# Editing a two-helix minibinder against ribosome hibernation promoting factor

The starting design is a 63-residue minibinder that lays two helices against ribosome hibernation promoting factor from Cellvibrionales. All structures and effects described here are computed predictions, not measurements.

Target: MQINITGHHVEITDAIRDAVNAKMEKIQQQFPDVASIHVIATVEKHEQIAEASTHYLGQDVSAKAKAGDLYQAINEMTSKLTSLMKRQKEKVKSHSHEKPLAVEEIATETEIEIEQD

Starting binder: DEELIKIFKGAINMLSKAIKLYKDKIKKNPKAKKELIKRLKKDIRIIIKQAIYQVEQYLKDLQ

The two are predicted to dock like this:
């Protein structure tokens, strides 16, 4: 898995890079289909922002968090990213379930007058 | 000033967390202590530079 970290108006410390790598590796362990994650750290007036984006199960997924320090922003961003990836996983699983043979067969059987097999 | 206090609280939190992380790294690999302290010093300088940048942005907003 590739992890790319970019800083906007901030130099990324070695400790931040290590923390991001560790958190994103744990995400890959939970969601093995992830090939790459892009992390952006941004500093504004009195806020530090962490944003991560990835492509997961056919969808672009991103999460963003703001905090007074970058470690906290990264922690909150990681939690949001995990939740969104779980939701995408369930969405794909649920979508496949809504199109299974069972639903099609039931609809065909109950609407024989309307739909001819 | 609450805005300025937030900037320095953030910087102090970043310094505290960085020091804690490097203490843990040294504990796991004592042979690398000298190099890890060198990296910690570099990280501290970056954190302080970041706080200075945020103060400068705050001052621009006062105008």

On the binder's first helix, Met14 rests on the target's Ile16, Asp69, Leu70 and Tyr71, while Lys17 and Lys25 form salt bridges with target Asp69 and Asp18. On the second, Asp43 hydrogen-bonds to the backbone of target Asp14 and Ala15, and the binder's Gln50, Tyr53 and Gln54 gather around target Val43. Each mutant is built on the current lead and compared with it.

## L21H

Predicted affinity is about the same with L21H, so the starting design stays. The binder's leucine leaned on target Tyr71, whereas histidine touches Ala15 and Asp18 and hydrogen-bonds to the latter. It looks like an even trade.

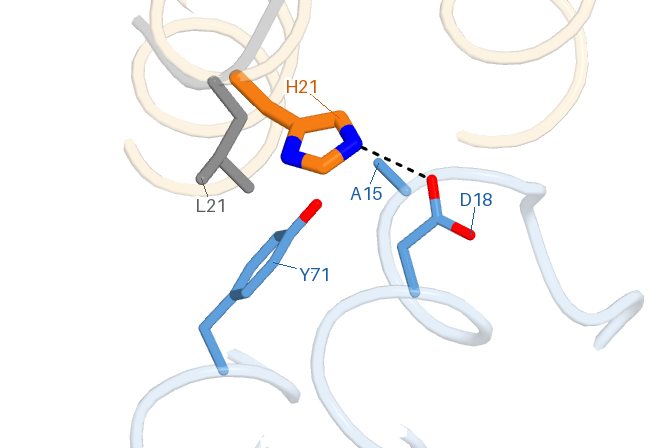
L21H near target Ala15, Asp18 and Tyr71, with the old side chain gray, the new one orange and target residues blue. In every panel, a dashed line is a polar contact in that particular model; some don't hold up in repeat predictions, and the text doesn't count them.

## L21F, R39N, D43K and Q54V

This mutant ranks far lower, and its position on the target is too uncertain to read contacts from. Lysine cannot accept backbone hydrogen bonds as binder Asp43 did, and valine lacks Gln54's amide. Either could matter, but neither edit is isolated.

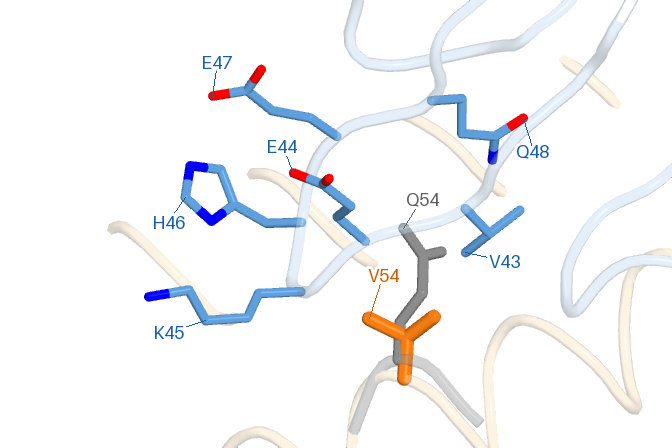
Q54V laid onto the earlier design's pose, beside target residues Val43 through Gln48.

## K9E, K17F, L21H and Q50N

Together these edits are predicted to stabilize the complex, and the mutant becomes the current lead. Binder Phe17 gives up the salt bridge to target Asp69 but covers Ala15 and Ile16 as well as Tyr71. His21 again bonds to target Asp18. The shorter Asn50 swaps a hydrogen bond with target Gln48 for one with the Glu11 backbone, and Glu9 makes no lasting contact. Covering a nonpolar patch with a ring is a plausible benefit, though the credit belongs to the set.

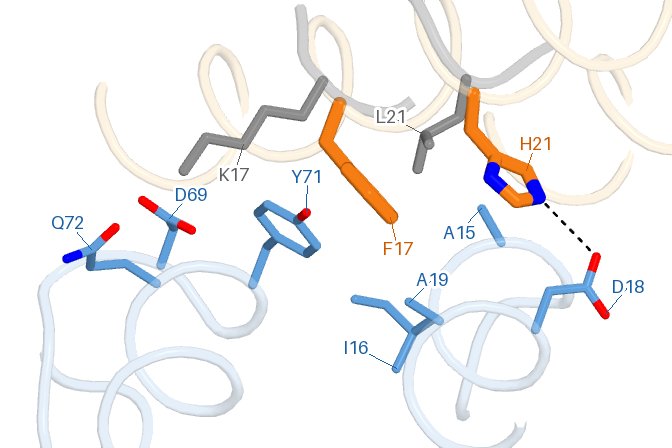
K17F and L21H with target Ala15, Ile16, Asp18, Asp69 and Tyr71.

## Y53W

Y53W leaves the ranking essentially unchanged and is not kept. The binder's tyrosine touched and hydrogen-bonded to target His9, while tryptophan lies against Val43 and Glu44. Binder Gln54 also loses its bond to the target Lys45 backbone. The new packing may just offset these losses.

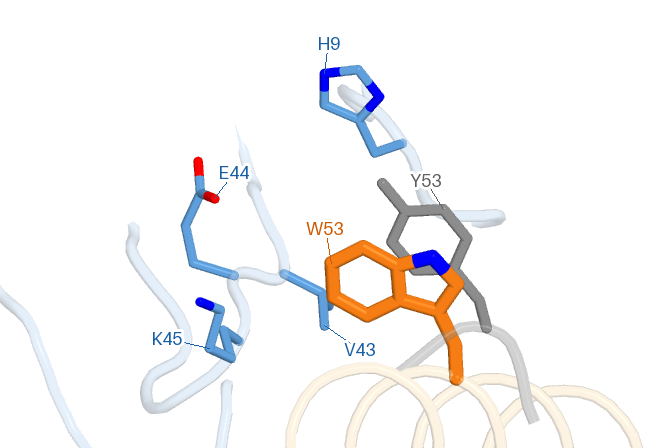
Y53W among target His9, Val43, Glu44 and Lys45.

## F17K, H21L and N50Q

Reverting these three positions is predicted to weaken binding. The salt bridge to target Asp69 and the bond to Gln48 return, but the ring's coverage of Ala15 and Ile16 goes, as do the bonds to Asp18 and the Glu11 backbone. Binder Glu9 is still present, so K9E alone is unlikely to explain the earlier gain.

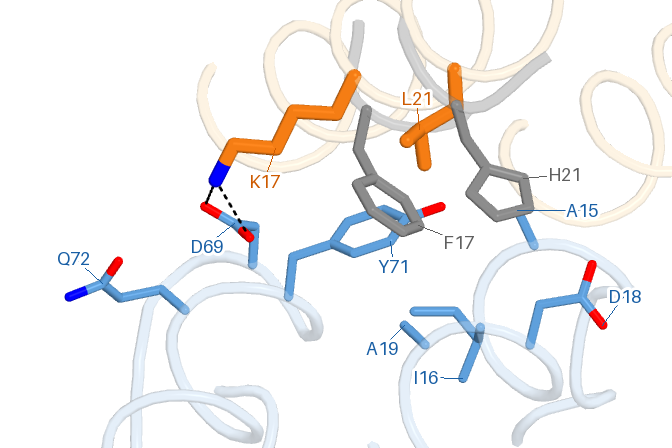
F17K and H21L with target Ala15, Ile16, Asp18, Asp69 and Tyr71.

## G10K, H21N, Y53H and D61K

This combination is expected to hurt. Binder Lys10 gains a bond to the target Glu44 backbone, and Asn21 keeps the one to Asp18. However, His53 loses hold of target His9, and Lys61 replaces a salt bridge to target Lys45 with a likely repulsion.

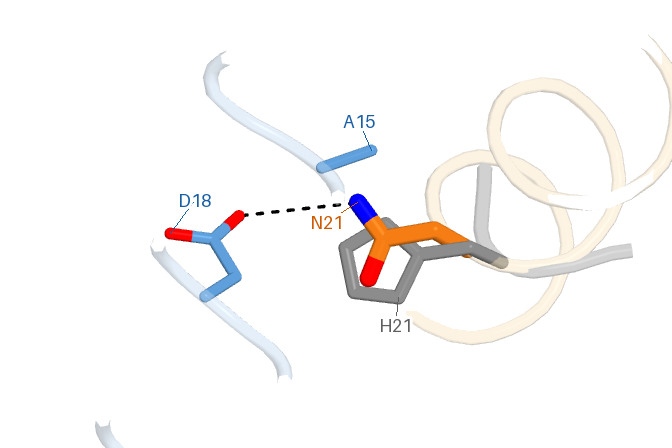
H21N beside target Ala15 and Asp18.

## M14Y

M14Y alone is predicted to destabilize the complex greatly. The binder's methionine fitted against target Ile16, Asp69 and Leu70, but tyrosine keeps only Leu70. A flexible chain probably follows this surface in a way that a rigid ring cannot.

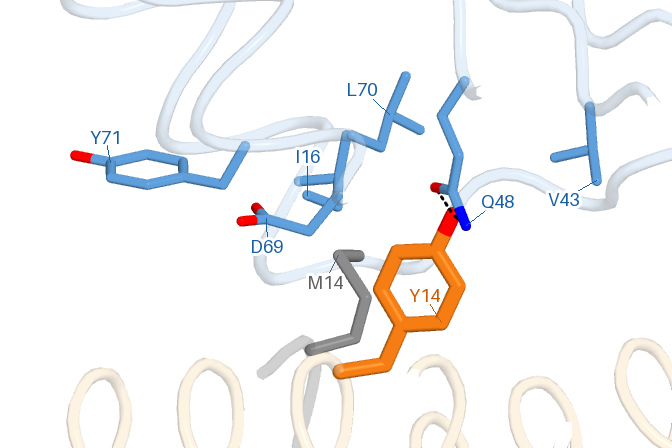
M14Y with target Ile16, Asp69, Leu70 and Tyr71.

## H21N

With only H21N, predicted affinity is much lower. Asparagine merely grazes target Ala15 and Asp18, and the hydrogen bond is gone. It did make that bond in the earlier combination, so it may be too short to engage dependably.

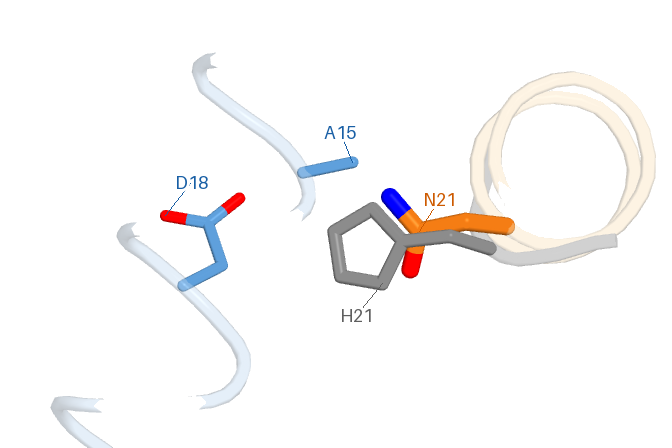
H21N opposite target Ala15 and Asp18.

## I7L, H21M and Y53L

The mutant with these three edits ranks lower. Binder Leu7 settles against target His46, but Met21 retains only Ala15, without the bond to Asp18, and Leu53 no longer reaches His9. The salt bridge from binder Asp61 to target Lys45 also disappears. Lost polar contacts may outweigh the added packing.

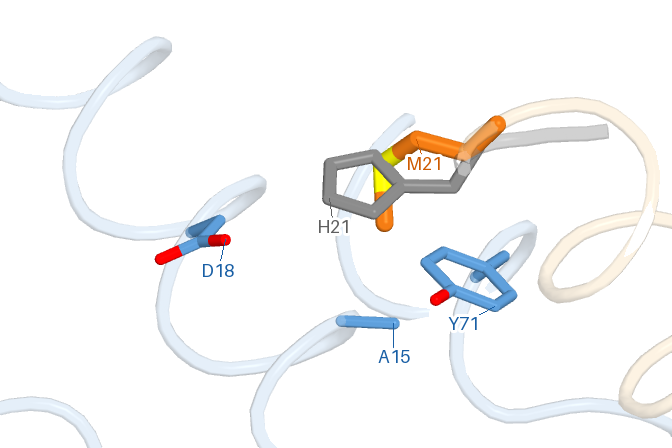
H21M near target Ala15, Asp18 and Tyr71.

## K33P

K33P is expected to help and is carried into the current lead. Neither side chain has a steady contact with the target. Elsewhere, binder Asn50 gains packing on target Glu11, while Asp61 loses its salt bridge to Lys45. Proline might stiffen the beginning of the second helix, but the contacts do not explain the gain.

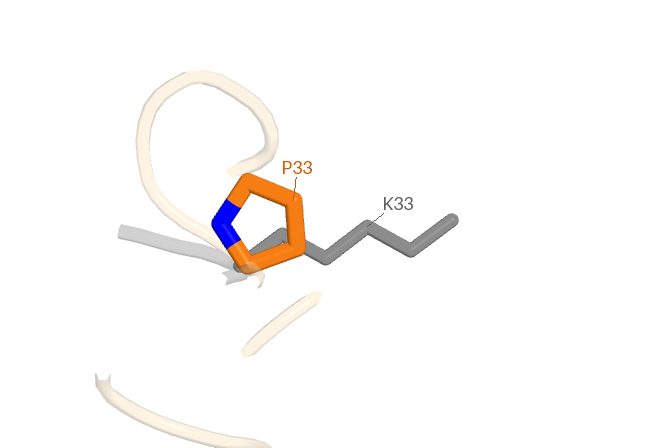
K33P, with no target residue close enough to draw.

## E2D, S16K and I19V

These edits are predicted to strengthen binding, and all three join the current lead. None of these binder positions holds a contact with the target before or after, so the interface offers no explanation.

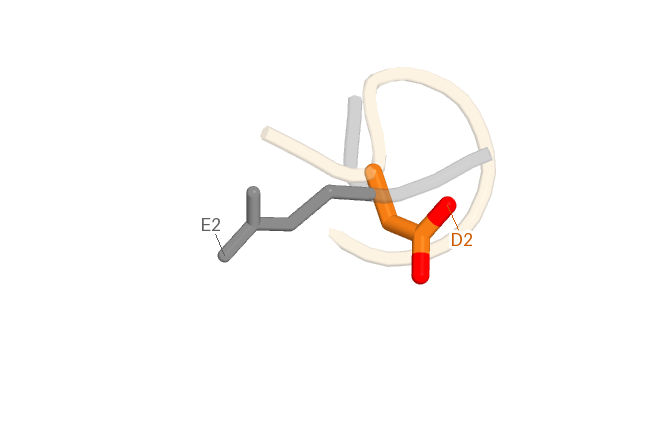
E2D, with no target residue near enough to show.

## I7A, N13L, H21F and N50V

Predicted affinity falls sharply with this set. Binder Ala7 loses target His46. Leu13, Phe21 and Val50 still touch the target, but cannot make their predecessors' hydrogen bonds to Asp69, Asp18 and the Glu11 backbone. Binder Met14 also slips off target Ile16 and Asp69. Nonpolar packing seems a poor substitute for these polar pairings.

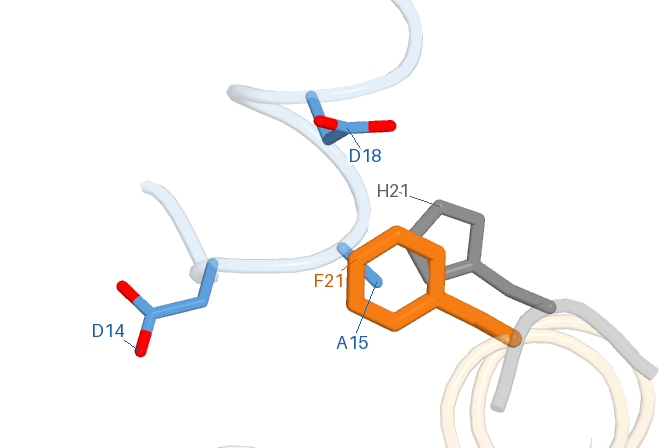
H21F against target Asp14, Ala15 and Asp18.

## M14I, R39L, D43Y and Y53L

This mutant ranks far below the current lead, and no reliable binding arrangement emerges. The edits replace the binder side chains that met target Ile16 and Leu70, the Asp14 and Ala15 backbone, and His9. Their separate costs are unknown.

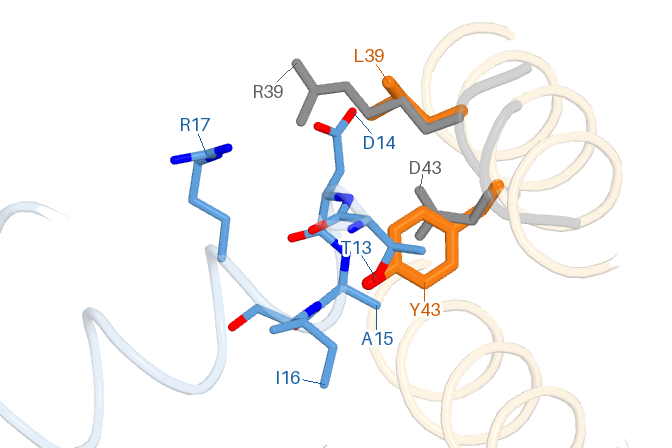
D43Y and R39L laid onto the earlier design's pose, near target residues Thr13 through Arg17.

## F17H

F17H is predicted to weaken binding. Histidine keeps the contact with target Tyr71 but loses Ala15 and Ile16, as lysine did. This single edit suggests that the patch favors a larger, nonpolar ring.

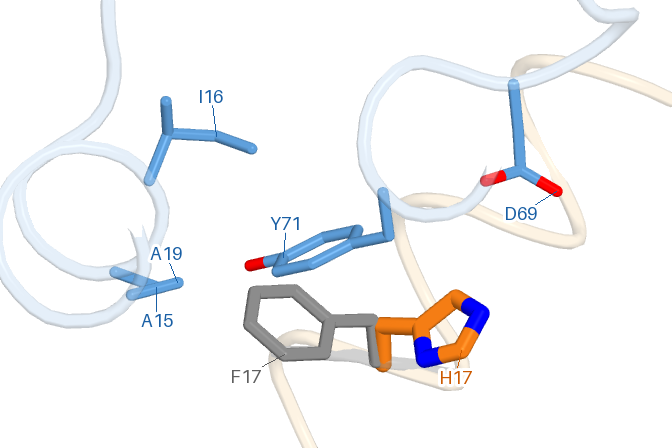
F17H with target Ala15, Ile16, Ala19, Asp69 and Tyr71.

## M14Q, F17L and K42E

These changes are expected to hurt a great deal. Binder Gln14 only brushes target Ile16, Gln48 and Leu70, Leu17 reaches just Tyr71, and Glu42 loses a marginal contact with Asp14. The likely problem is poorer coverage of the target's nonpolar patch.

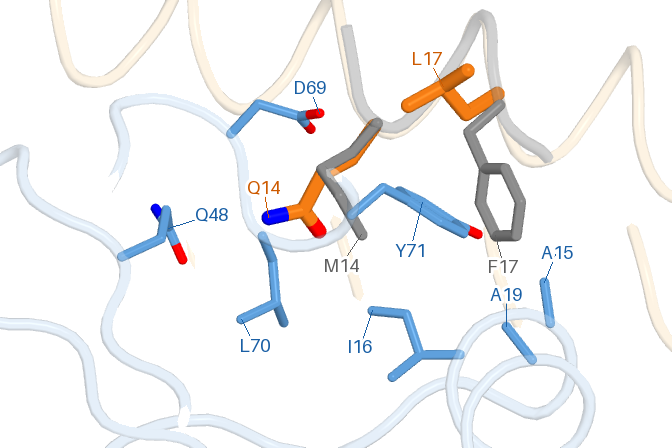
M14Q and F17L with target Ala15, Ile16, Leu70 and Tyr71.

## K25R, D43Y and Q54T

The ranking drops steeply here, and the mutant cannot be placed on the target with confidence. Arginine could in principle preserve the salt bridge to target Asp18, but the other edits replace two binder residues that bonded to target backbone. Every mutant lacking Asp43 has had an uncertain pose, though each carried other edits too.

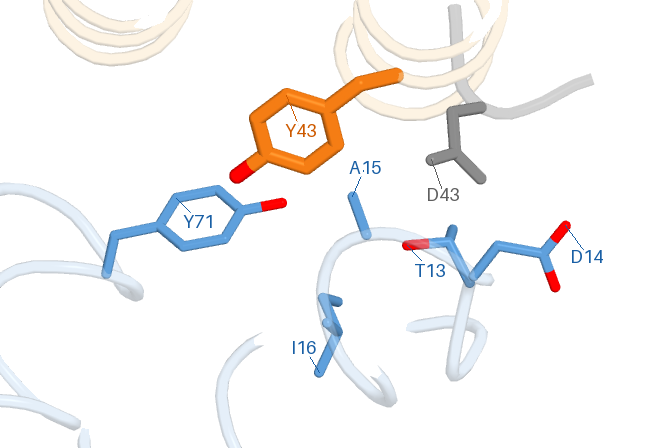
D43Y laid onto the earlier design's pose, near target Thr13, Asp14, Ala15 and Ile16.

## N13K, K42Y and Q54R

This trio is predicted to destabilize the complex substantially. Binder Tyr42 gains packing on target Asp14, but Lys13 loses the hydrogen bond to Asp69. Arg54 spreads over target Val43, Glu44 and Lys45 without glutamine's backbone bond, and binder Lys6 and Ile7 leave target His46. Added bulk apparently does not make up for those losses.

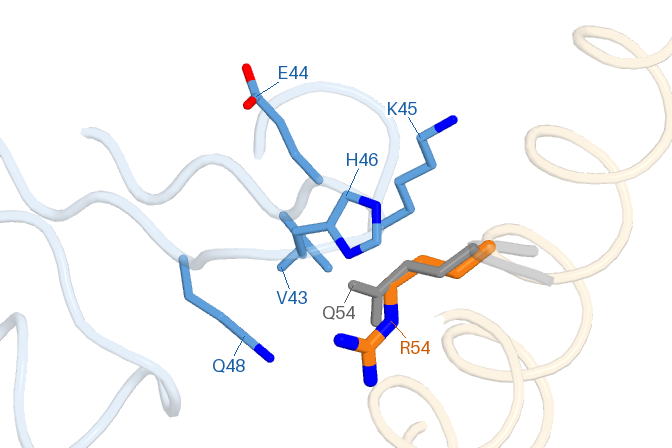
Q54R beside target Val43, Glu44, Lys45, His46 and Gln48.

## I7K, M14K, H21F and Q54R

Predicted affinity is far lower for this mutant, which has no trustworthy pose. Putting a charge where binder Met14 met target Ile16 and Leu70 could be costly, but the other edits also replace partners of His46, Asp18 and the Lys45 backbone.

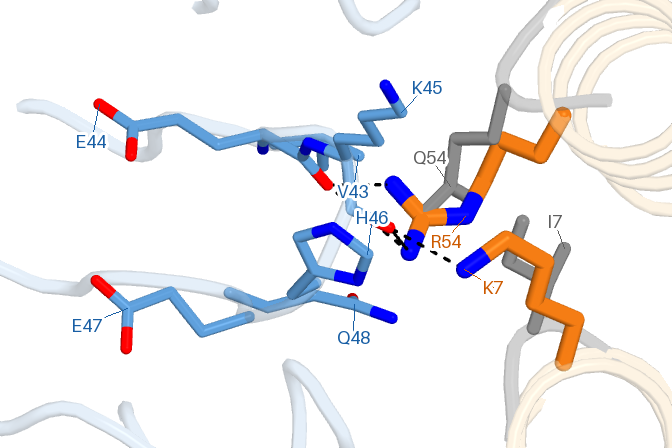
Q54R and I7K laid onto the earlier design's pose, beside target residues Val43 through Gln48.

## What this target wants from a binder

The best design carries E2D, K9E, S16K, K17F, I19V, L21H, K33P and Q50N. It ranks far higher than the start, and its interface is predicted with confidence.

Best binder: DDELIKIFEGAINMLKFAVKHYKDKIKKNPKAPKELIKRLKKDIRIIIKNAIYQVEQYLKDLQ

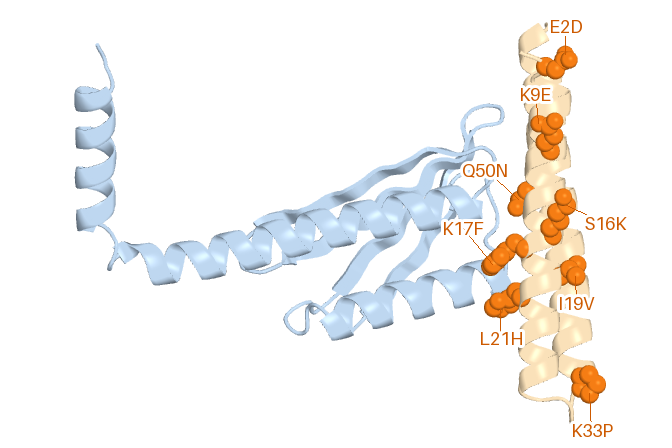
The whole final complex, with the target pale blue, the binder pale orange and side chains that differ from the start as orange spheres.

The predictions favor nonpolar coverage of target Ala15, Ile16, Leu70 and Tyr71, supplied by a flexible methionine at binder position 14 and phenylalanine at 17. At 21, histidine reaches target Asp18 and does much better than asparagine, although it only matched leucine in the starting design.

Around that patch, they favor keeping the binder's hydrogen-bonding side chains: Asp43, Asn50 and Gln54 for exposed target backbone, and Asn13 for target Asp69. That evidence comes from combined edits, so it is less certain. Position 53 accepts either tyrosine or tryptophan, and edits away from the interface can also raise predicted affinity.

The changes to avoid, by these predictions, are a bulky ring or polar group at binder position 14, a smaller or polar side chain at 17, asparagine at 21, and trading hydrogen bonds to the target for extra bulk.